Biochemist: This site on SecB, the protein-export chaperone of Chromohalobacter salexigens, mixes greasy side chains, exposed backbone and a charged helix. How does a nanobody satisfy all three?

The target is: MAEDNNQAAQGGNDAQNQLQFSMQRIYVKDISFESPNAPSVFQNAFKPKVGLDLNTTHKQVGENLYEVVVKVTAQVTNNEDGATAFLAEVEQAGLFRIAGLSDDQLDHTLGAFCPNMLFPYARECIDNLVNRGSFPPLMLSPVNFEGMYAQKKKRESEAAENAH

The starting nanobody is: QLQLVETGGGLVKPGGSLRLSCVVSGFSISSYPMAWVRQAPGKELEWVSTIGGYWDVTYYEDSVRGRFTISTDNAKNTLYLQMSSLKPEDTAVYYCARTRYLGPPGGGDLDPWGQGTQVTVSS

Backbone model:
Amino acid sequence: MAEDNNQAAQGGNDAQNQLQFSMQRIYVKDISFESPNAPSVFQNAFKPKVGLDLNTTHKQVGENLYEVVVKVTAQVTNNEDGATAFLAEVEQAGLFRIAGLSDDQLDHTLGAFCPNMLFPYARECIDNLVNRGSFPPLMLSPVNFEGMYAQKKKRESEAAENAH
Amino acid sequence: QLQLVETGGGLVKPGGSLRLSCVVSGFSISSYPMAWVRQAPGKELEWVSTIGGYWDVTYYEDSVRGRFTISTDNAKNTLYLQMSSLKPEDTAVYYCARTRYLGPPGGGDLDPWGQGTQVTVSS
């Protein structure tokens, strides 16, 4: 009796809607490094002031296929002389196959989970660029992409309300 | 034990400036990322800015970038927020807090945080 109702009720599972998540590729879309005051920047004691900018974007590029990009920009000045030490930027991307999620689950996955997976690659890329400029690594602290996602959704909600 | 005390709030006209201070005791601000967050009446907590890590990396919410400057004085164990070009929408209670992350916090990421200081931007 219990067996019959469970298996009959579940026989309608749709294999096309099964959860899938696969990272297909990890790649850099863009990187840049500038050190506009070399070599004089190396003649002073180095007391850096680092400004950070982080942005994430995503777009659908095929059926169940999405590109997610984490853009990290570090602008560094030397407080000893006020000069720009360097500007480093990376657009770290990943190509993801994602199926079987609701619209809200998909939005969260693309906006928080995927960026969290990509950030270590972006962090390493930034430190590699900085090392190539003969500067110490930044060793960026962790980022809470759930917090970033929540803030972005709040701003989008406020913008929708103000459109009227 | 752990204590963060914000001061420097007040009433200011649009376009004005204020400097907030947060005196910290019980831990070293150089050992953790530190943040400013704010809450307007009837609204959710909003992240403003973070400073931290070995390099004192700074990160700002977009609406305050270019107007606010976060900084520290490690000798005084004090966090600052220099606010300029103030707008009425900056009206809020401002809190300093310890965090583990650069940028906007998730739930429960701020521990400890202070009692807050009121900033009112009004004609």

Structural biologist: Initially, CDR2 pairs with a SecB strand and covers nearby hydrophobic residues, CDR3 follows a loop into the helix, and the framework supplies salt bridges. All structures and binding effects here are computed predictions, not laboratory measurements. Numbering is sequential along each chain, without an antibody scheme.

Biochemist: Which way does the nanobody mutation Val57Tyr shift affinity?

Structural biologist: Downward, by prediction. This CDR2 tyrosine keeps valine's contacts with SecB Val50, Leu52 and Leu140 and adds hydrogen bonding to Ser141. But nanobody Trp55 and Leu102 lose some packing, so the ring may crowd them.

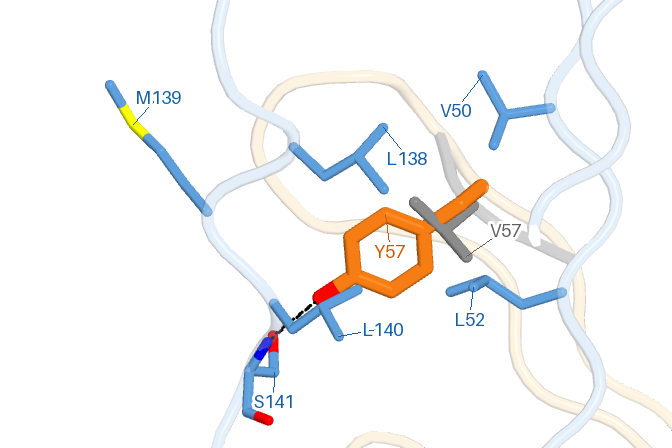
Val57Tyr, with the old side chain gray, the new orange, and SecB residues including Val50, Leu52 and Ser141 blue. Here and below, any dashes link polar atoms that lie close in one sampled model; the text follows the consensus of the predictions, so the two can differ.

Biochemist: Can I order Asp56Gln + Pro104Ile without losing binding?

Structural biologist: No, predicted binding drops sharply. Asp56 only grazes SecB Val50, while Pro104 rests against the target helix at Gly147 and Met148. The mutant cannot be placed reliably, leaving the cause unresolved.

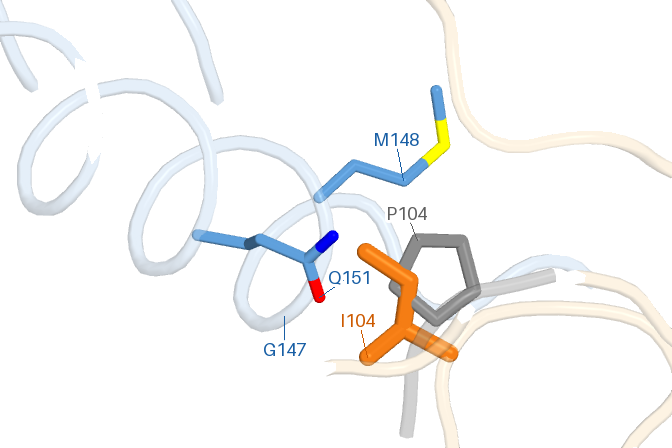
Pro104Ile beside SecB Gly147, Met148 and Gln151.

Biochemist: What would you expect from Pro33Thr + Gly106Thr?

Structural biologist: Slightly stronger predicted binding, making this the baseline for comparison. CDR1 position 33 still just brushes SecB Ser141. In CDR3, Thr106 hydrogen-bonds to SecB Asn144, which glycine hardly reaches, and packs against Glu146. Neither mutation is isolated here.

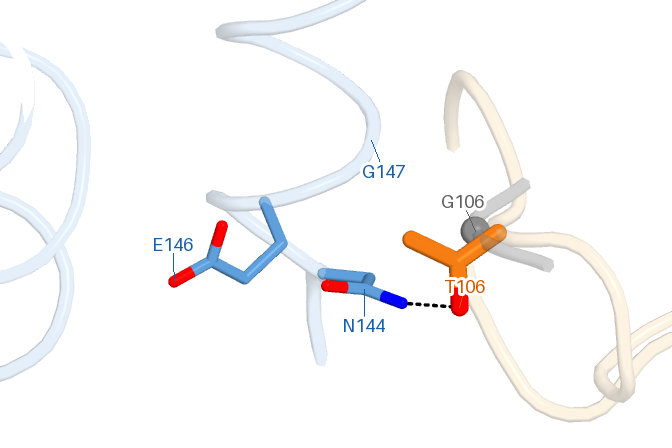
Gly106Thr beside SecB Asn144, Glu146 and Gly147.

Biochemist: If I introduce Tyr59Lys + Pro105Gln, what happens?

Structural biologist: Modelled binding falls steeply, with no dependable pose. Tyr59 lies along SecB Leu52, Asp53 and Leu54, whereas Pro105 scarcely meets the target. Losing either the aromatic face or proline's rigidity could matter.

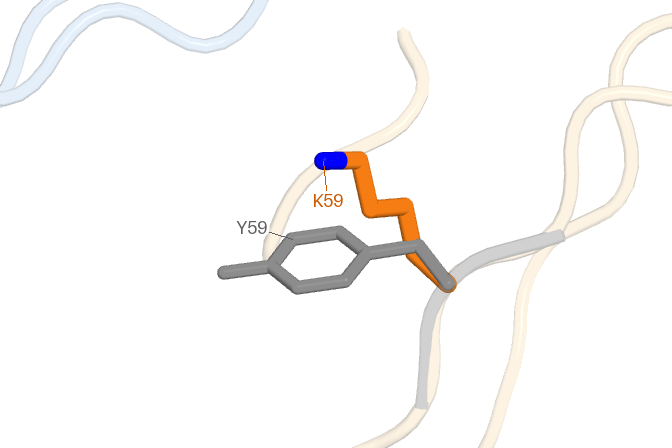
Tyr59Lys, with the old binder laid onto the new pose and no SecB residue close enough to draw.

Biochemist: Is Thr106Arg worth pursuing?

Structural biologist: Not for binding, which is predicted to stay about level. Arginine leans on SecB Asn144 but gives up threonine's hydrogen bond and its contact with Glu146.

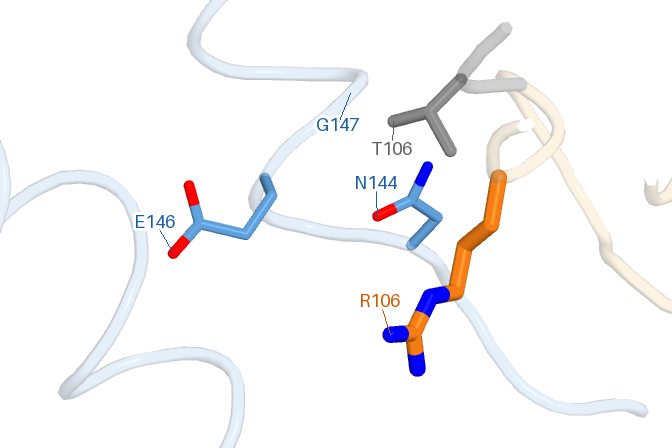
Thr106Arg near SecB Asn144, Glu146 and Gly147.

Biochemist: In which direction does Leu102Val move affinity?

Structural biologist: Predicted affinity drops. This CDR3 residue keeps its backbone bond to SecB Pro142 and adds one to Asn144, while its packing shifts from Ser141 to Val143. CDR2 also loses contacts, suggesting that the shorter side chain changes how the nanobody sits.

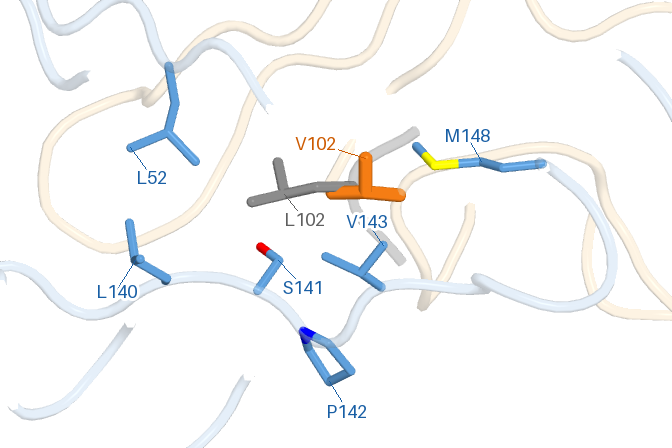
Leu102Val among SecB Ser141, Pro142 and Val143.

Biochemist: Is Trp55Tyr + Leu102Ala safe to order?

Structural biologist: No, expect weaker binding. Alanine shifts contacts as valine does. Tyrosine occupies tryptophan's hydrophobic pocket, around SecB Phe46, Pro48 and Leu138, but hydrogen-bonds to the backbone of Pro136 instead of Pro137. Either mutation could contribute.

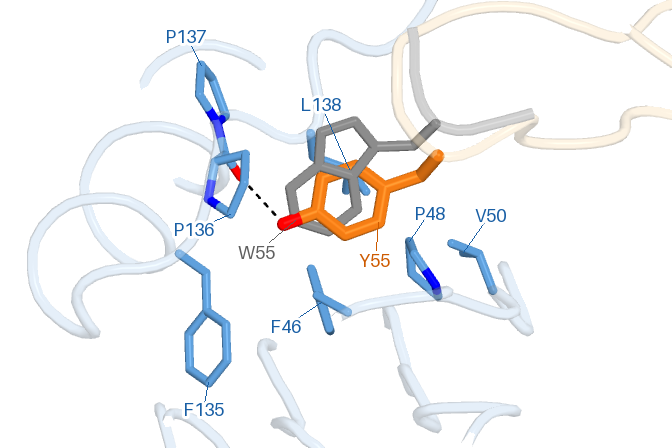
Trp55Tyr among SecB Phe46, Pro48, Pro136 and Pro137.

Biochemist: What should Tyr54Ile + Asp109Gln do, if anything?

Structural biologist: Weaken binding, the model says. Tyr54 skims SecB Pro137 and Met139, and Asp109 hydrogen-bonds to SecB Asn144. Neither replacement maintains contact, so these peripheral interactions may be useful.

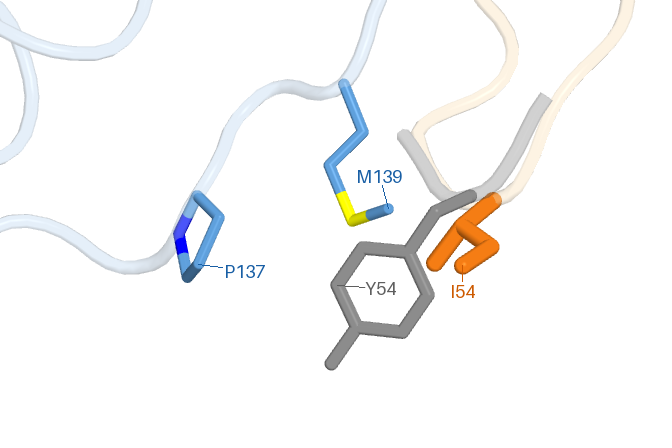
Tyr54Ile near SecB Pro137 and Met139.

Biochemist: Suppose I introduce Thr33Pro + Thr106Ser?

Structural biologist: Computed binding stays roughly put. Serine keeps the bond to SecB Asn144 without the Glu146 packing, and the restored proline makes no lasting contact. Neither threonine seems essential.

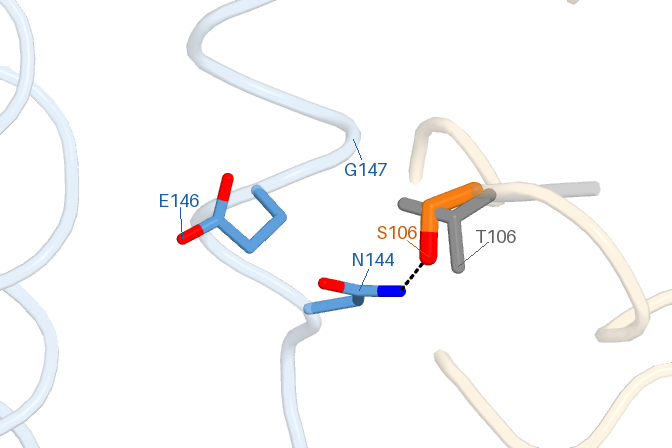
Thr106Ser beside SecB Asn144 and Glu146.

Biochemist: Does Trp55Tyr + Thr58His merit pursuit?

Structural biologist: No, it is predicted to bind worse. Histidine preserves threonine's backbone pairing with SecB Val50 and Leu52 and adds packing along that strand, while tyrosine again bonds to SecB Pro136. The extra contacts bring no net benefit.

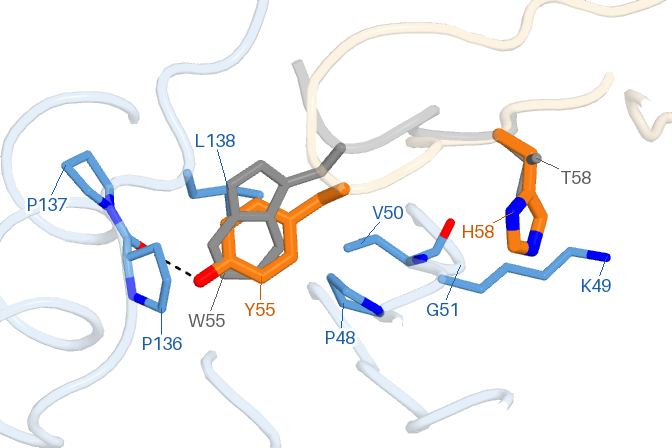
Trp55Tyr + Thr58His near SecB Lys49, Val50, Gly51 and Pro136.

Biochemist: Which way does Trp55Tyr alone push affinity?

Structural biologist: Downward, in the model. Tyrosine touches the same pocket residues, and nanobody Asp56 even gains a salt bridge to SecB Lys49. Perhaps the larger indole fills the pocket better, or its bond to SecB Pro137 has better geometry.

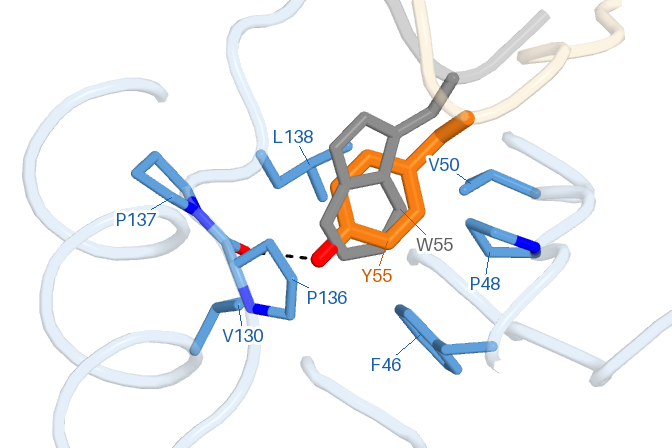
Trp55Tyr among SecB Phe46, Val50, Val130 and Leu138.

Biochemist: Could I order Trp55Tyr + Thr106Gly without sacrificing binding?

Structural biologist: Yes, predicted binding holds about steady. Tyrosine makes the same hydrogen-bond switch, and glycine loses threonine's hold on SecB Asn144 and Glu146. The contacts don't explain why this pair escapes tyrosine's penalty.

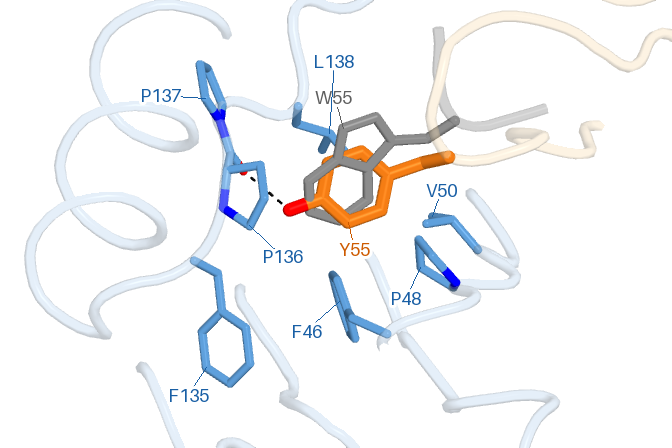
Trp55Tyr near SecB Pro48, Phe135 and Pro136.

Biochemist: What is your expectation for Leu102Ile + Pro104His?

Structural biologist: Little change in modelled binding. Isoleucine retains leucine's contacts with SecB Ser141 and Pro142 and reaches Leu52. Histidine stays against SecB Gly147 and Met148 but loses Gln151. Both may be tolerated, or their effects may cancel.

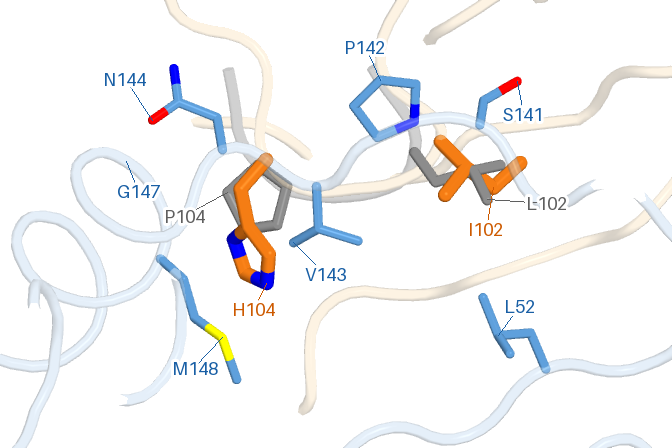
Leu102Ile + Pro104His beside SecB Leu52, Ser141, Gly147 and Met148.

Biochemist: What happens with Gly53Ile + Thr106His?

Structural biologist: Predicted binding decreases greatly, and no trustworthy arrangement emerges. Gly53 sits at the fringe of SecB Ser141 and may lack room for a branched side chain, but replacing Thr106, which bonds to SecB Asn144, could also contribute.

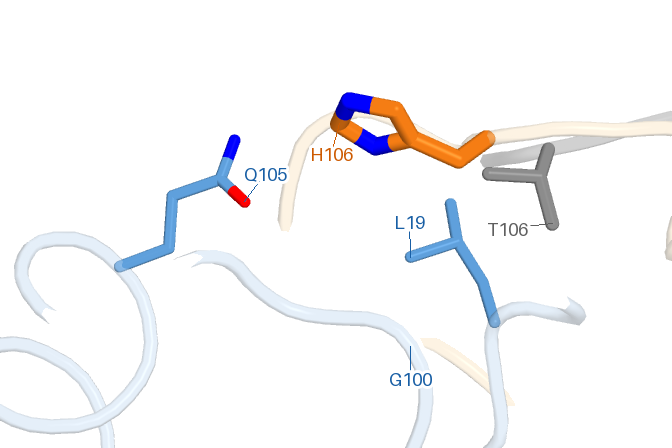
Thr106His, with the old binder laid onto the new pose, near SecB Leu19, Gly100 and Gln105.

Biochemist: Is Val57Ile + Thr106Tyr worth following up?

Structural biologist: Yes, it is predicted to bind better and becomes the baseline. Isoleucine keeps SecB Val50 and Leu52 but loses Leu140. Tyrosine trades the bond to SecB Asn144 for packing across Glu146, Gly147 and Ala150. A broad ring plausibly suits that helix surface, though the credit belongs to the pair.

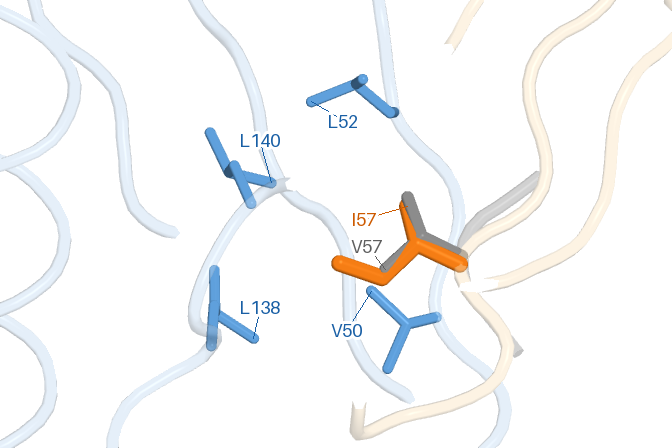
Val57Ile among SecB Val50, Leu52, Leu138 and Leu140.

Biochemist: Where does Trp55Tyr take affinity on this baseline?

Structural biologist: Far downward, by prediction. The hydrogen bond again moves from SecB Pro137 to Pro136. Nanobody Tyr54 and Tyr59 also lose contact with SecB Met139 and Asp53, respectively, suggesting a disturbance along CDR2.

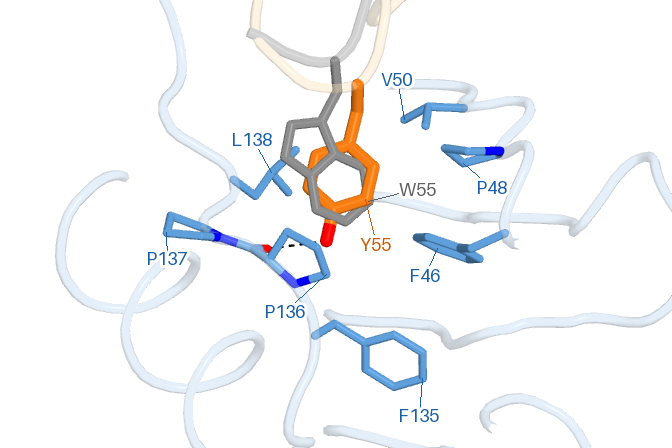
Trp55Tyr beside SecB Phe46, Pro136, Pro137 and Leu138.

Biochemist: Can I order Thr33Leu + Trp55Tyr without worry?

Structural biologist: No, binding is expected to drop. Leucine, like threonine, hardly reaches SecB Ser141, while the switched hydrogen bond and those CDR2 losses recur.

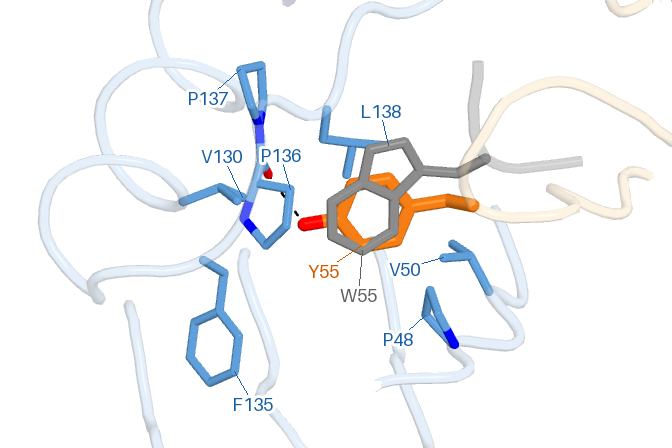
Trp55Tyr among SecB Pro48, Val50, Val130 and Pro136.

Biochemist: What would Tyr106Leu + Leu110Phe do?

Structural biologist: Weaken predicted binding greatly. Leucine touches SecB Asn144 and Glu146 but leaves Gly147 and Ala150, which tyrosine covers. Position 110 has no stable target contact either way, although phenylalanine might alter CDR3's shape.

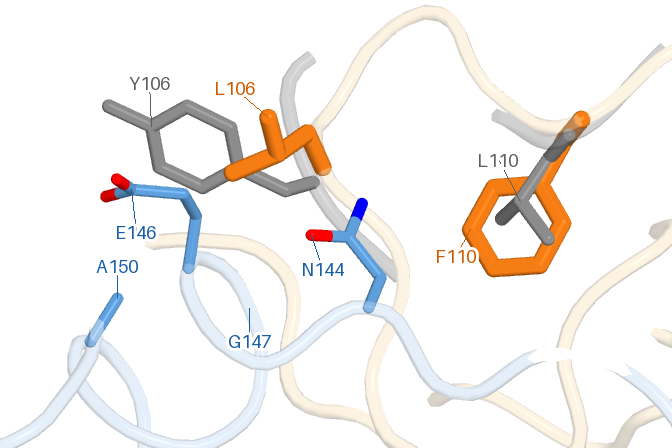
Tyr106Leu + Leu110Phe with SecB Asn144, Glu146, Gly147 and Ala150.

Biochemist: If I introduce Leu102Gln, what happens to binding?

Structural biologist: It increases in the prediction, and the mutation is kept. Glutamine preserves the packing against SecB Ser141 and the backbone bond to Pro142, and also reaches Leu52. Its length may help, but the isoleucine mutant touches SecB Leu52 without a gain, so that contact is an incomplete explanation.

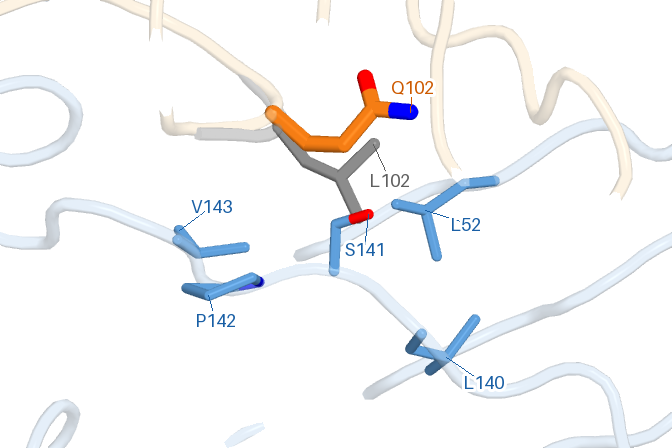
Leu102Gln among SecB Leu52, Ser141 and Pro142.

Biochemist: Which design comes out best overall?

Structural biologist: The one carrying Pro33Thr + Val57Ile + Leu102Gln + Gly106Tyr. It is predicted to bind far better than the start, with a confidently modelled interface.

Its sequence is: QLQLVETGGGLVKPGGSLRLSCVVSGFSISSYTMAWVRQAPGKELEWVSTIGGYWDITYYEDSVRGRFTISTDNAKNTLYLQMSSLKPEDTAVYYCARTRYQGPPYGGDLDPWGQGTQVTVSS

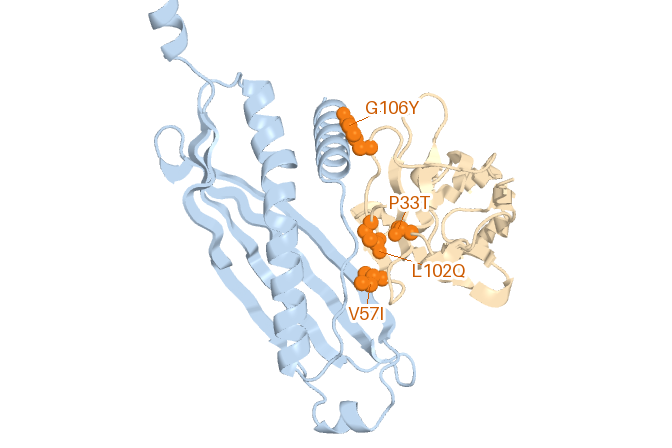
The whole final complex, with SecB pale blue, the nanobody pale orange and side chains that differ from the start as orange spheres.

Biochemist: So what does this target want from a binder?

Structural biologist: In CDR2, the predictions favor tryptophan at 55 for the hydrophobic pocket, an aliphatic side chain at 57, backbone pairing at 58 and Tyr59 along the strand. In CDR3, they favor glutamine at 102 and, alongside Ile57, tyrosine at 106 against the helix. Nanobody Tyr101 and Pro104 add packing, and Asp109 bonds to SecB Asn144. Framework Glu46 and Glu61 pair with SecB Arg155, and framework Arg65 with SecB Asp53.

They disfavor tyrosine at 57, short side chains at 102 and, in nearly every setting, tyrosine at 55. Be wary of changing nanobody Gly53, Tyr54, Asp56, Tyr59, Pro105, Asp109 or Leu110, or putting isoleucine at 104, though that evidence comes only from paired mutations. Added contacts alone do not ensure better predicted binding: the fit of the surrounding loops appears to matter too.